# Mutational analysis of an antibody Fv against an ArsR-family regulator

The target is an ArsR-family transcriptional regulator from Nitratireductor.

Target sequence: MNEADIFKALADPTRRQMLERLSGGERNATELREGLAMSQPAVSQHIAVLRGAGLIEEEKSGRQMRYRIRADGMAPVVDWLTRYRGFWPERVERLKTLLREMDQ

Starting Fv, numbered sequentially along each chain: VH: EVQLQQSGAELVRPGSSVKISCKGSGYYFLILAINWVKQRPGQGLEWIGQISALFGWTNYNGKFKGKATLTADKSSSTAYMQLSSLTSEDSAVYFCASALHHRGKAEQFWGQGTSVTVSS VL: DIVLTQSPASLTVSLGQRATISCRASESVDDDDNSRLHWYQQKPGQPPKLLIYRASRLLSGIPARFSGSGSRTDFTLTINPVEADDVATYYCQQSSITDTTFGGGTKLEIK

Computed backbone of the complex, before any changes:
């Protein structure tokens, strides 16, 4: 949605660690929880925050949900960073084009 | 265009270090992990580790801890792997790789490989 | 430390025939009904190419003559019919949170 939701999602070190795991491939909730000192309901709440901020997407696989980074959802993070450093508008457009081609 | 371009072949002496590079295109380099894979001549594949450039997170195969060091430069969209204390066992082709998934479609991107030859 | 054992180590078939390659894991690679096992093709001088992910899902752009099956510890890659372009080495790969391992490879040749 907007910058505020993204920054709120990224403010938590646990959610950043979950994103790190997802950068290595898709995971289910158990895999995202592995080695974290927290309950499954707490993990589910963090997942909901990441999904609500548009940073991850889910796919139902049997009885489980699998999660992965939403590539176009990360674009506002890069765009915000480039606003302070000169920017990447061309690179963002290249990614948007690639994603559209993959949807065809 | 999504490509991973690796640095050229290296001929190095035992006991030395070598640093090879993997340059990505586009900003997806920042958000997706870059994986490194070793392949010795005539042999199979071994996963070395991965790095996420955006946050600097690394994960290593335990066999390569102390042998390989993964770094990344966000401004140049380049990942690096340094191999230390080289022996003949380190002579191999090294690949970098990454993946992109979107709406049930998946694509992998592989570098062309970098040959490292350790000879005395 | 999940060990993947491929068989056979090499396989020779005639054009148009079926090739079957087996991968056995030392422990289950399943996550409920999702197998974290993938198949790659590698031709000499080239990087590996992903064919099948999660045991049976064909990657976009890969011909339908490639298929994968299996669960838990026993997996199969099938090529039917085999074409000349399929001469390569095939690897299975498992992906856990903490580690990734490959099988030893199966070399496919045409008589």
């Amino acid at each position: 949605m907007n910058e505020a939701d993204i920054f709120k999602a990224l403010a938590d070190p646990t959610r950043r660690q979950m994103l790190e795991r997802l950068s290595g491939g898709e995971r289910n909730a158990t895999e995202l929880r592995e080695g974290l000192a927290m309950s499954q309901p707490a993990v589910s709440q963090h997942i909901a925050v990441l999904r609500g901020a548009g940073l991850i997407e889910e796919e139902k696989s049997g009885r489980q949900m699998r999660y992965r980074i939403r590539a176009d959802g990360m674009a506002p993070v890069v765009d915000w960073l480039t606003r302070y450093r000169g920017f990447w508008p061309e690179r963002v457009e290249r990614l948007k084009t690639l994603l559209r081609e993959m949807d065809q | 265009e999504v490509q991973l371009q690796q640095s050229g072949a290296e001929l190095v002496r035992p006991g030395s270090s070598v640093k090879i590079s993997c340059k990505g295109s586009g900003y997806y380099f920042l958000i997706l992990a870059i994986n490194w894979v070793k392949q010795r001549p005539g042999q199979g594949l071994e996963w070395i580790g991965q790095i996420s450039a955006l946050f600097g997170w690394t994960n290593y195969n335990g066999k390569f801890k102390g042998k390989a060091t993964l770094t990344a430069d966000k401004s140049s969209s380049t990942a690096y792997m340094q191999l230390s204390s080289l022996t003949s066992e380190d002579s191999a082709v090294y690949f970098c790789a990454s993946a992109l998934h979107h709406r049930g479609k998946a694509e992998q991107f592989w570098g062309q490989g970098t040959s490292v030859t350790v000879s005395s | 430390d999940i060990v993947l054992t491929q068989s056979p180590a090499s396989l020779t078939v005639s054009l148009g025939q079926r090739a079957t390659i087996s991968c056995r894991a030392s422990e289950s690679v399943d996550d409920d009904d999702n197998s974290r096992l993938h198949w790659y093709q590698q031709k000499p001088g080239q990087p590996p190419k992903l064919l099948i992910y999660r045991a049976s899902r064909l990657l976009s752009g890969i011909p339908a003559r490639f298929s994968g099956s299996g669960s838990r510890t026993d997996f199969t890659l099938t090529i039917n019919p085999v074409e000349a372009d399929d001469v390569a080495t095939y690897y299975c790969q498992q992906s856990s949170i903490t580690d990734t391992t490959f099988g030893g490879g199966t070399k496919l040749e045409i008589k």

All structures and effects on binding are computational predictions, not measurements.

## 1. Heavy E107R

Heavy E107R is predicted to be neutral and is not kept. Glu107 in CDR-H3 only grazes target Met102, and arginine finds no stable partner, so the charge reversal probably matters little this far toward the edge.

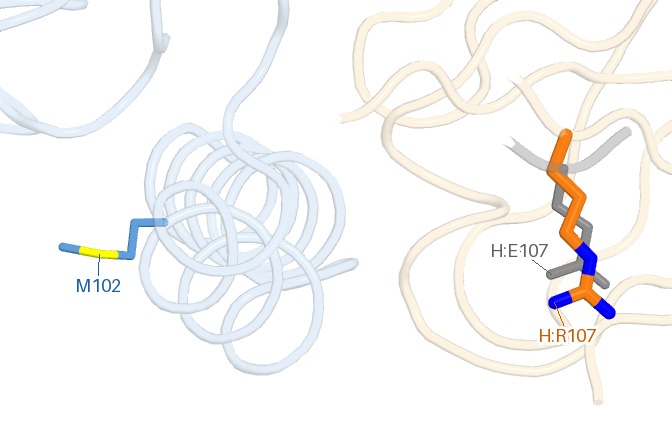
Heavy E107R near target Met102, with the old side chain gray, the new one orange and target residues blue. Each close-up shows one of several predicted models, with close polar atoms joined by dashes; the text goes by what most predictions agree on, which may be fewer bonds.

## 2. Heavy Q50S and H101E

Heavy Q50S with H101E is disfavored by the calculation. In the current lead, CDR-H2 Gln50 lightly contacts target Gly24, and CDR-H3 His101 rests against target Arg68. Although glutamate might complement that arginine, the variant has no reliable pose, and neither mutation can be singled out.

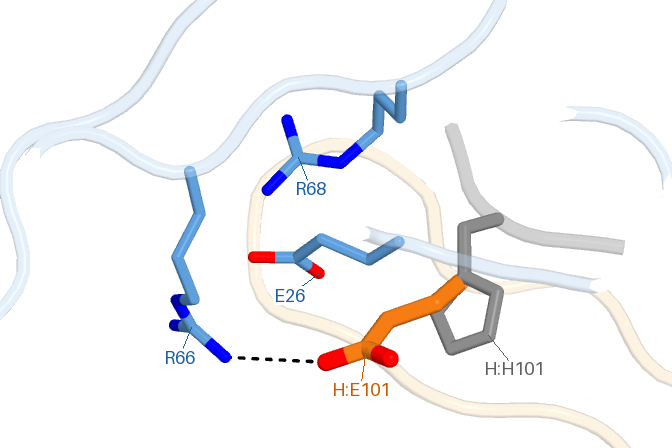
Heavy H101E with target Glu26, Arg66 and Arg68.

## 3. Heavy K105S and light N34D

Heavy K105S with light N34D is predicted to be beneficial and gives a new lead. In CDR-L1, Asp34 keeps the asparagine's packing against target Arg66 and adds a salt bridge. In CDR-H3, Ser105 gives up the lysine's packing and backbone hydrogen bond with target Met102.

The pose shifts: light Asp33 pairs with target Arg63, while light Arg54 and Arg57 leave target Glu59. Charge pairing at Arg66 is a plausible contributor, but is not tested alone.

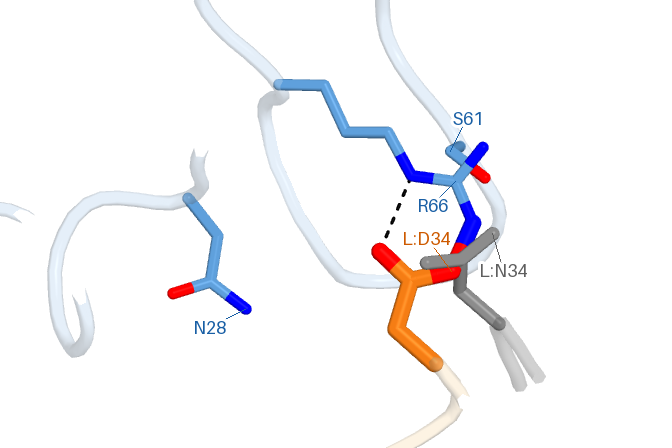
Light N34D with target Asn28, Ser61 and Arg66.

## 4. Heavy S52D

Heavy S52D is strongly deleterious in the prediction. Ser52 in CDR-H2 just reaches target Ser23, and the variant cannot be placed with confidence. A larger, charged group may fit poorly here, near target Glu20.

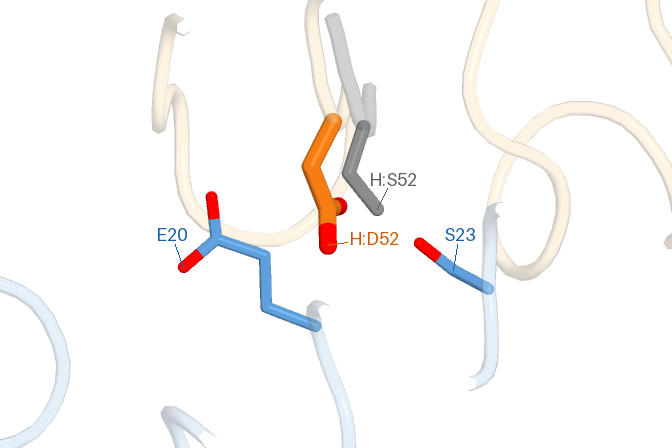
Heavy S52D, overlaid on the earlier pose, with target Glu20 and Ser23.

## 5. Heavy A33K and L54V

With heavy A33K and L54V, the Fv is expected to be a much weaker binder. CDR-H1 Ala33 forms a backbone-to-backbone hydrogen bond with target Ser23, and CDR-H2 Leu54 contacts target Leu81. No dependable pose emerges. Lysine could crowd the backbone pairing, or the shorter valine could lose hydrophobic contact.

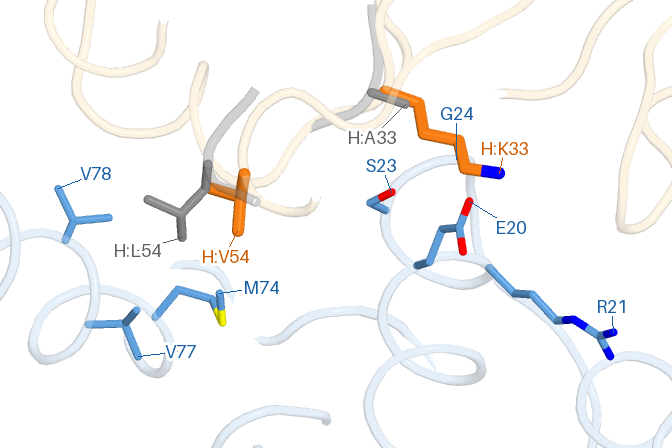
Heavy A33K and L54V, overlaid on the earlier pose, with target Glu20, Arg21, Ser23, Gly24, Met74, Val77 and Val78.

## 6. Light D31Y

The calculation favors light D31Y, which becomes the current lead. Asp31 in CDR-L1 hydrogen-bonds to target Asn28 but sits near the like-charged target Glu31. Tyrosine bonds to Asn28 through its backbone, lies against target Thr30, Glu31 and Glu34, and hydrogen-bonds to Glu34. Relief of repulsion and broader packing probably explain the gain.

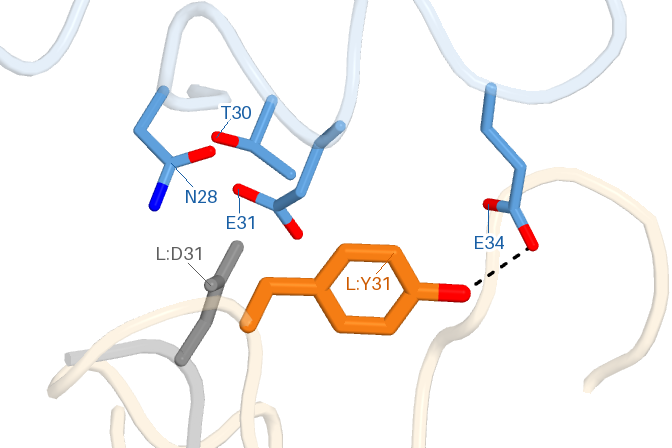
Light D31Y with target Asn28, Thr30, Glu31 and Glu34.

## 7. Heavy Y28E and light R54K

Heavy Y28E with light R54K is predicted to be neutral, leaving the current lead unchanged. Either residue at heavy 28 only brushes target Ala71. In CDR-L2, Arg54 bonds to the backbone of target Glu26 and pairs with target Glu31, whereas lysine pairs with Glu26. Both lie near the positive target Arg66, so the exchange appears roughly even.

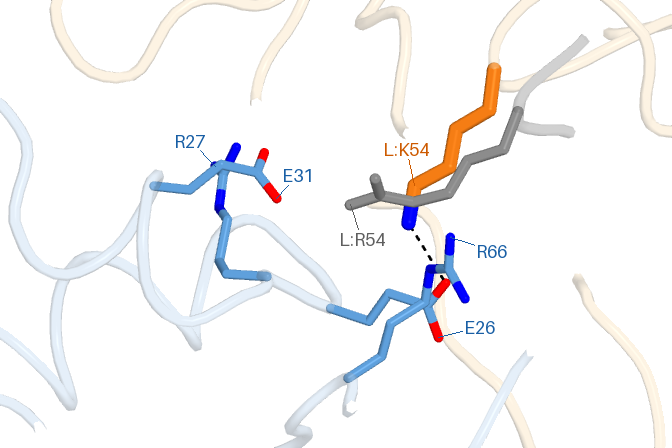
Light R54K with target Glu26, Arg27, Glu31 and Arg66.

## 8. Heavy A33T

Heavy A33T is strongly disfavored by the calculation. Threonine hydrogen-bonds to target Ser23 and Gly24, but alanine's backbone-to-backbone bond is lost, as are the contacts of heavy Tyr27 with target Ala71 and Met74. Consistent with the Lys33 variant, this suggests that a larger side chain disturbs the close approach of CDR-H1, even when it offers new bonds.

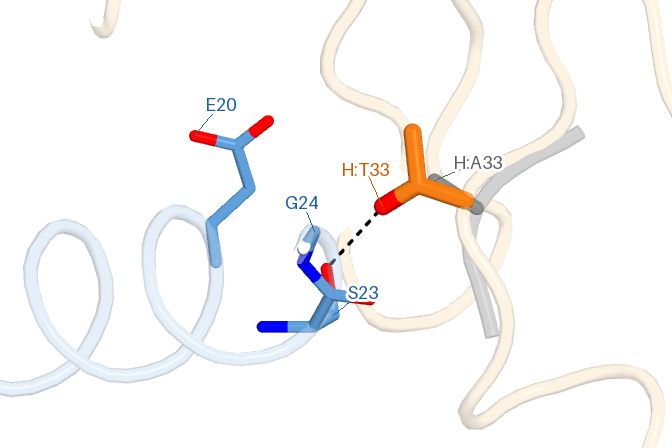
Heavy A33T with target Glu20, Ser23 and Gly24, the old binder overlaid on the new pose.

## 9. Light D34Y and I97F

Light D34Y with I97F is expected to give a weaker binder. Tyr34 hydrogen-bonds to target Asn28 and Glu31 but forfeits the Arg66 salt bridge. In CDR-L3, Ile97 contacts target Arg21, Arg27, Glu31 and Glu34, whereas phenylalanine lies against Glu20 and Arg21. Light Ser95 also loses its backbone bond to Arg27. Either the missing charge or the bulkier ring could be responsible.

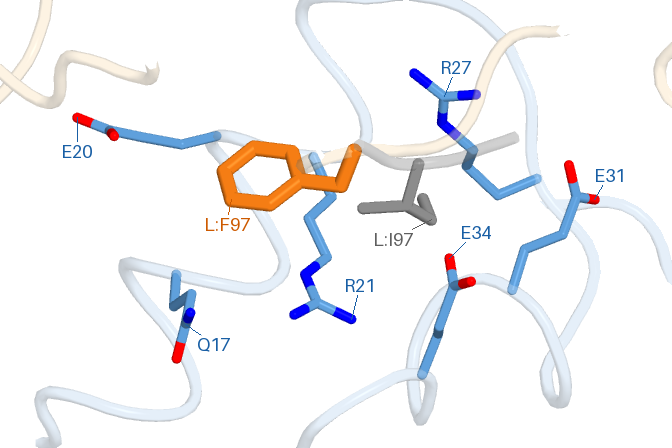
Light I97F with target Gln17, Glu20, Arg21, Arg27, Glu31 and Glu34.

## 10. Light S96Y

Light S96Y is predicted to be highly deleterious. Ser96 in CDR-L3 has only marginal contact with target Arg27, and tyrosine makes no lasting contact. The pose shifts, and light Tyr31 loses target Thr30 and Glu34, suggesting that bulk here harms the interface indirectly.

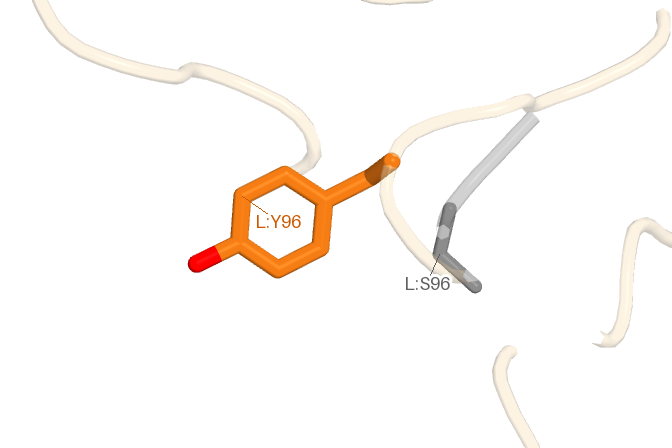
Light S96Y, with the old binder overlaid on the new pose and no target residue close enough to draw.

## 11. Heavy H101Y

The calculation is indifferent to heavy H101Y, and histidine stays. Both rings rest against target Gly25 and Glu26, so this loop surface appears to accept either aromatic side chain.

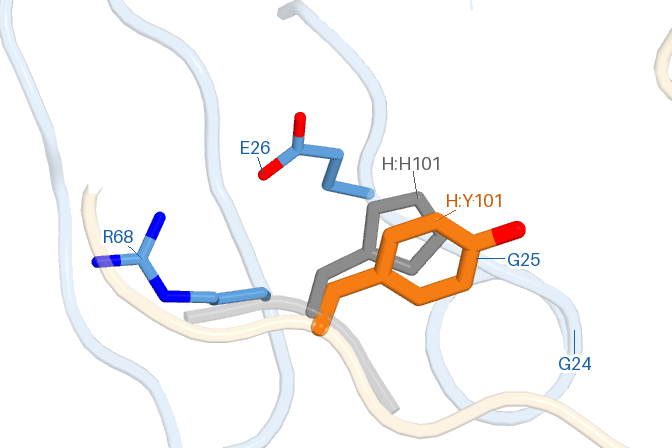
Heavy H101Y with target Gly24, Gly25, Glu26 and Arg68.

## 12. Heavy L54M and light D34G

Heavy L54M with light D34G is expected to make a far weaker binder, and no reliable pose is found. Glycine cannot form the salt bridge to target Arg66 and may loosen CDR-L1, while methionine alters the side chain facing target Leu81. Their effects cannot be separated.

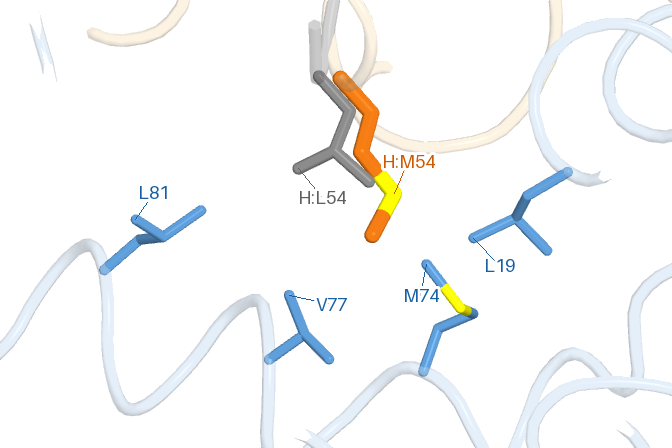
Heavy L54M, overlaid on the earlier pose, with target Leu19, Met74, Val77 and Leu81.

## 13. Heavy A99P

Heavy A99P is favored by the calculation and is carried forward. Ala99 in CDR-H3 has no consistent target contact, whereas proline sits against target Gly24 and may also stiffen the loop. Heavy Tyr28, Ile31 and Leu54 gain packing with target Ala71, Ile69 and Val78, respectively, although heavy Tyr27 loses hydrogen bonds to the target backbone.

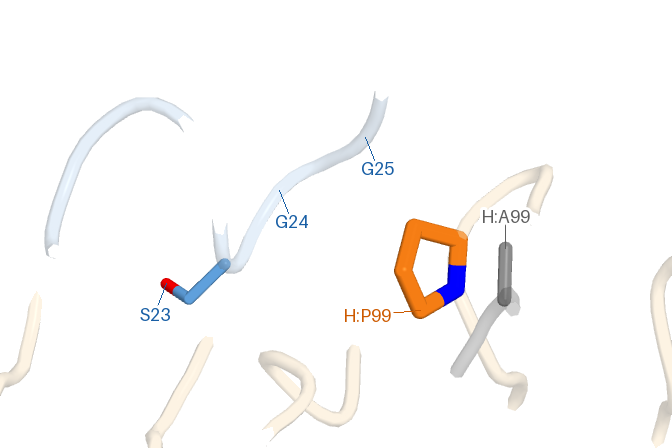
Heavy A99P with target Ser23, Gly24 and Gly25.

## 14. Light D33L and I97V

Light D33L with I97V is expected to yield a stronger binder and becomes the current lead. Position 33 in CDR-L1 trades a salt bridge with target Arg63 for packing against target Gln64. Val97 retains all of isoleucine's partners with less bulk. Light Arg36 gains a salt bridge to target Glu26, and light Ser96 a backbone bond to target Arg27. The loops may seat more closely, but neither mutation can be credited alone.

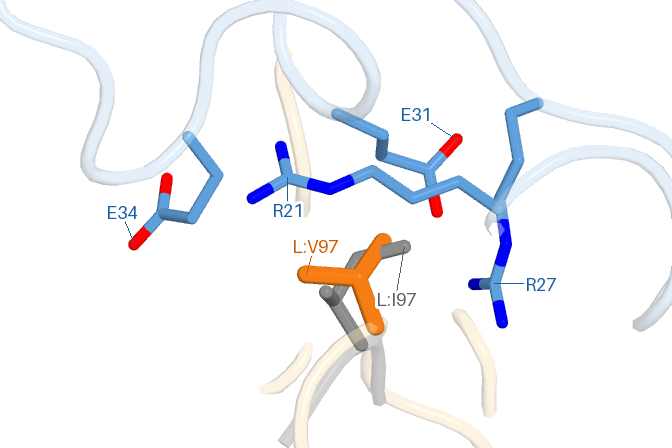
Light I97V with target Arg21, Arg27, Glu31 and Glu34.

## 15. Light Y31R

Light Y31R is predicted to be neutral and is not adopted. Arginine preserves tyrosine's backbone bond to target Asn28 and its packing against Glu31, and adds a salt bridge with Glu34. That bridge brings no evident gain, so a large side chain without negative charge may be sufficient.

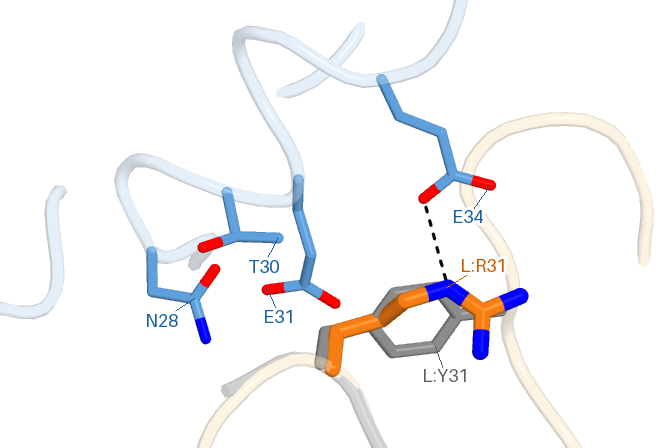
Light Y31R with target Asn28, Thr30, Glu31 and Glu34.

## Final design and target preferences

The best design, from trial 14, carries heavy A99P and K105S and light D31Y, D33L, N34D and I97V. It is predicted to be a much stronger binder than the starting Fv, with a confidently modelled interface.

Final sequence: VH: EVQLQQSGAELVRPGSSVKISCKGSGYYFLILAINWVKQRPGQGLEWIGQISALFGWTNYNGKFKGKATLTADKSSSTAYMQLSSLTSEDSAVYFCASPLHHRGSAEQFWGQGTSVTVSS VL: DIVLTQSPASLTVSLGQRATISCRASESVDYDLDSRLHWYQQKPGQPPKLLIYRASRLLSGIPARFSGSGSRTDFTLTINPVEADDVATYYCQQSSVTDTTFGGGTKLEIK

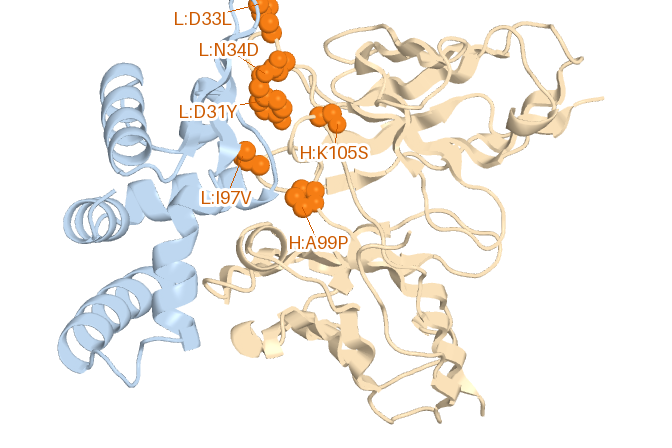
The final complex, with the target pale blue, the binder pale orange and side chains that differ from the start as orange spheres.

The predictions favor hydrophobic heavy-chain residues against the target's helices. Tyr27, Ile31, Leu54, Phe55 and Trp57 cover target Leu19, Met74, Val77, Val78, Leu81 and Met102, though none is tested alone. Near target Ser23 and Gly24, compact heavy-chain residues are preferred: Ala33 for backbone pairing, Ser52 and Pro99. Heavy 101 accepts histidine or tyrosine.

The light chain meets a charged surface. The favored designs pair light Asp34 with target Arg66, and light Arg36 with target Glu26 and Glu31. They place tyrosine at light 31, where arginine does equally well, leucine at 33 against target Gln64, and a branched aliphatic residue at 97, while the backbones of light Ser95 and Ser96 bond to target Arg27.

The predictions argue against aspartate at heavy 52 or light 31, and against added bulk at heavy 33 or light 96. Replacing heavy Leu54 or light Asp34 is also disfavored, although that evidence comes only from paired mutations.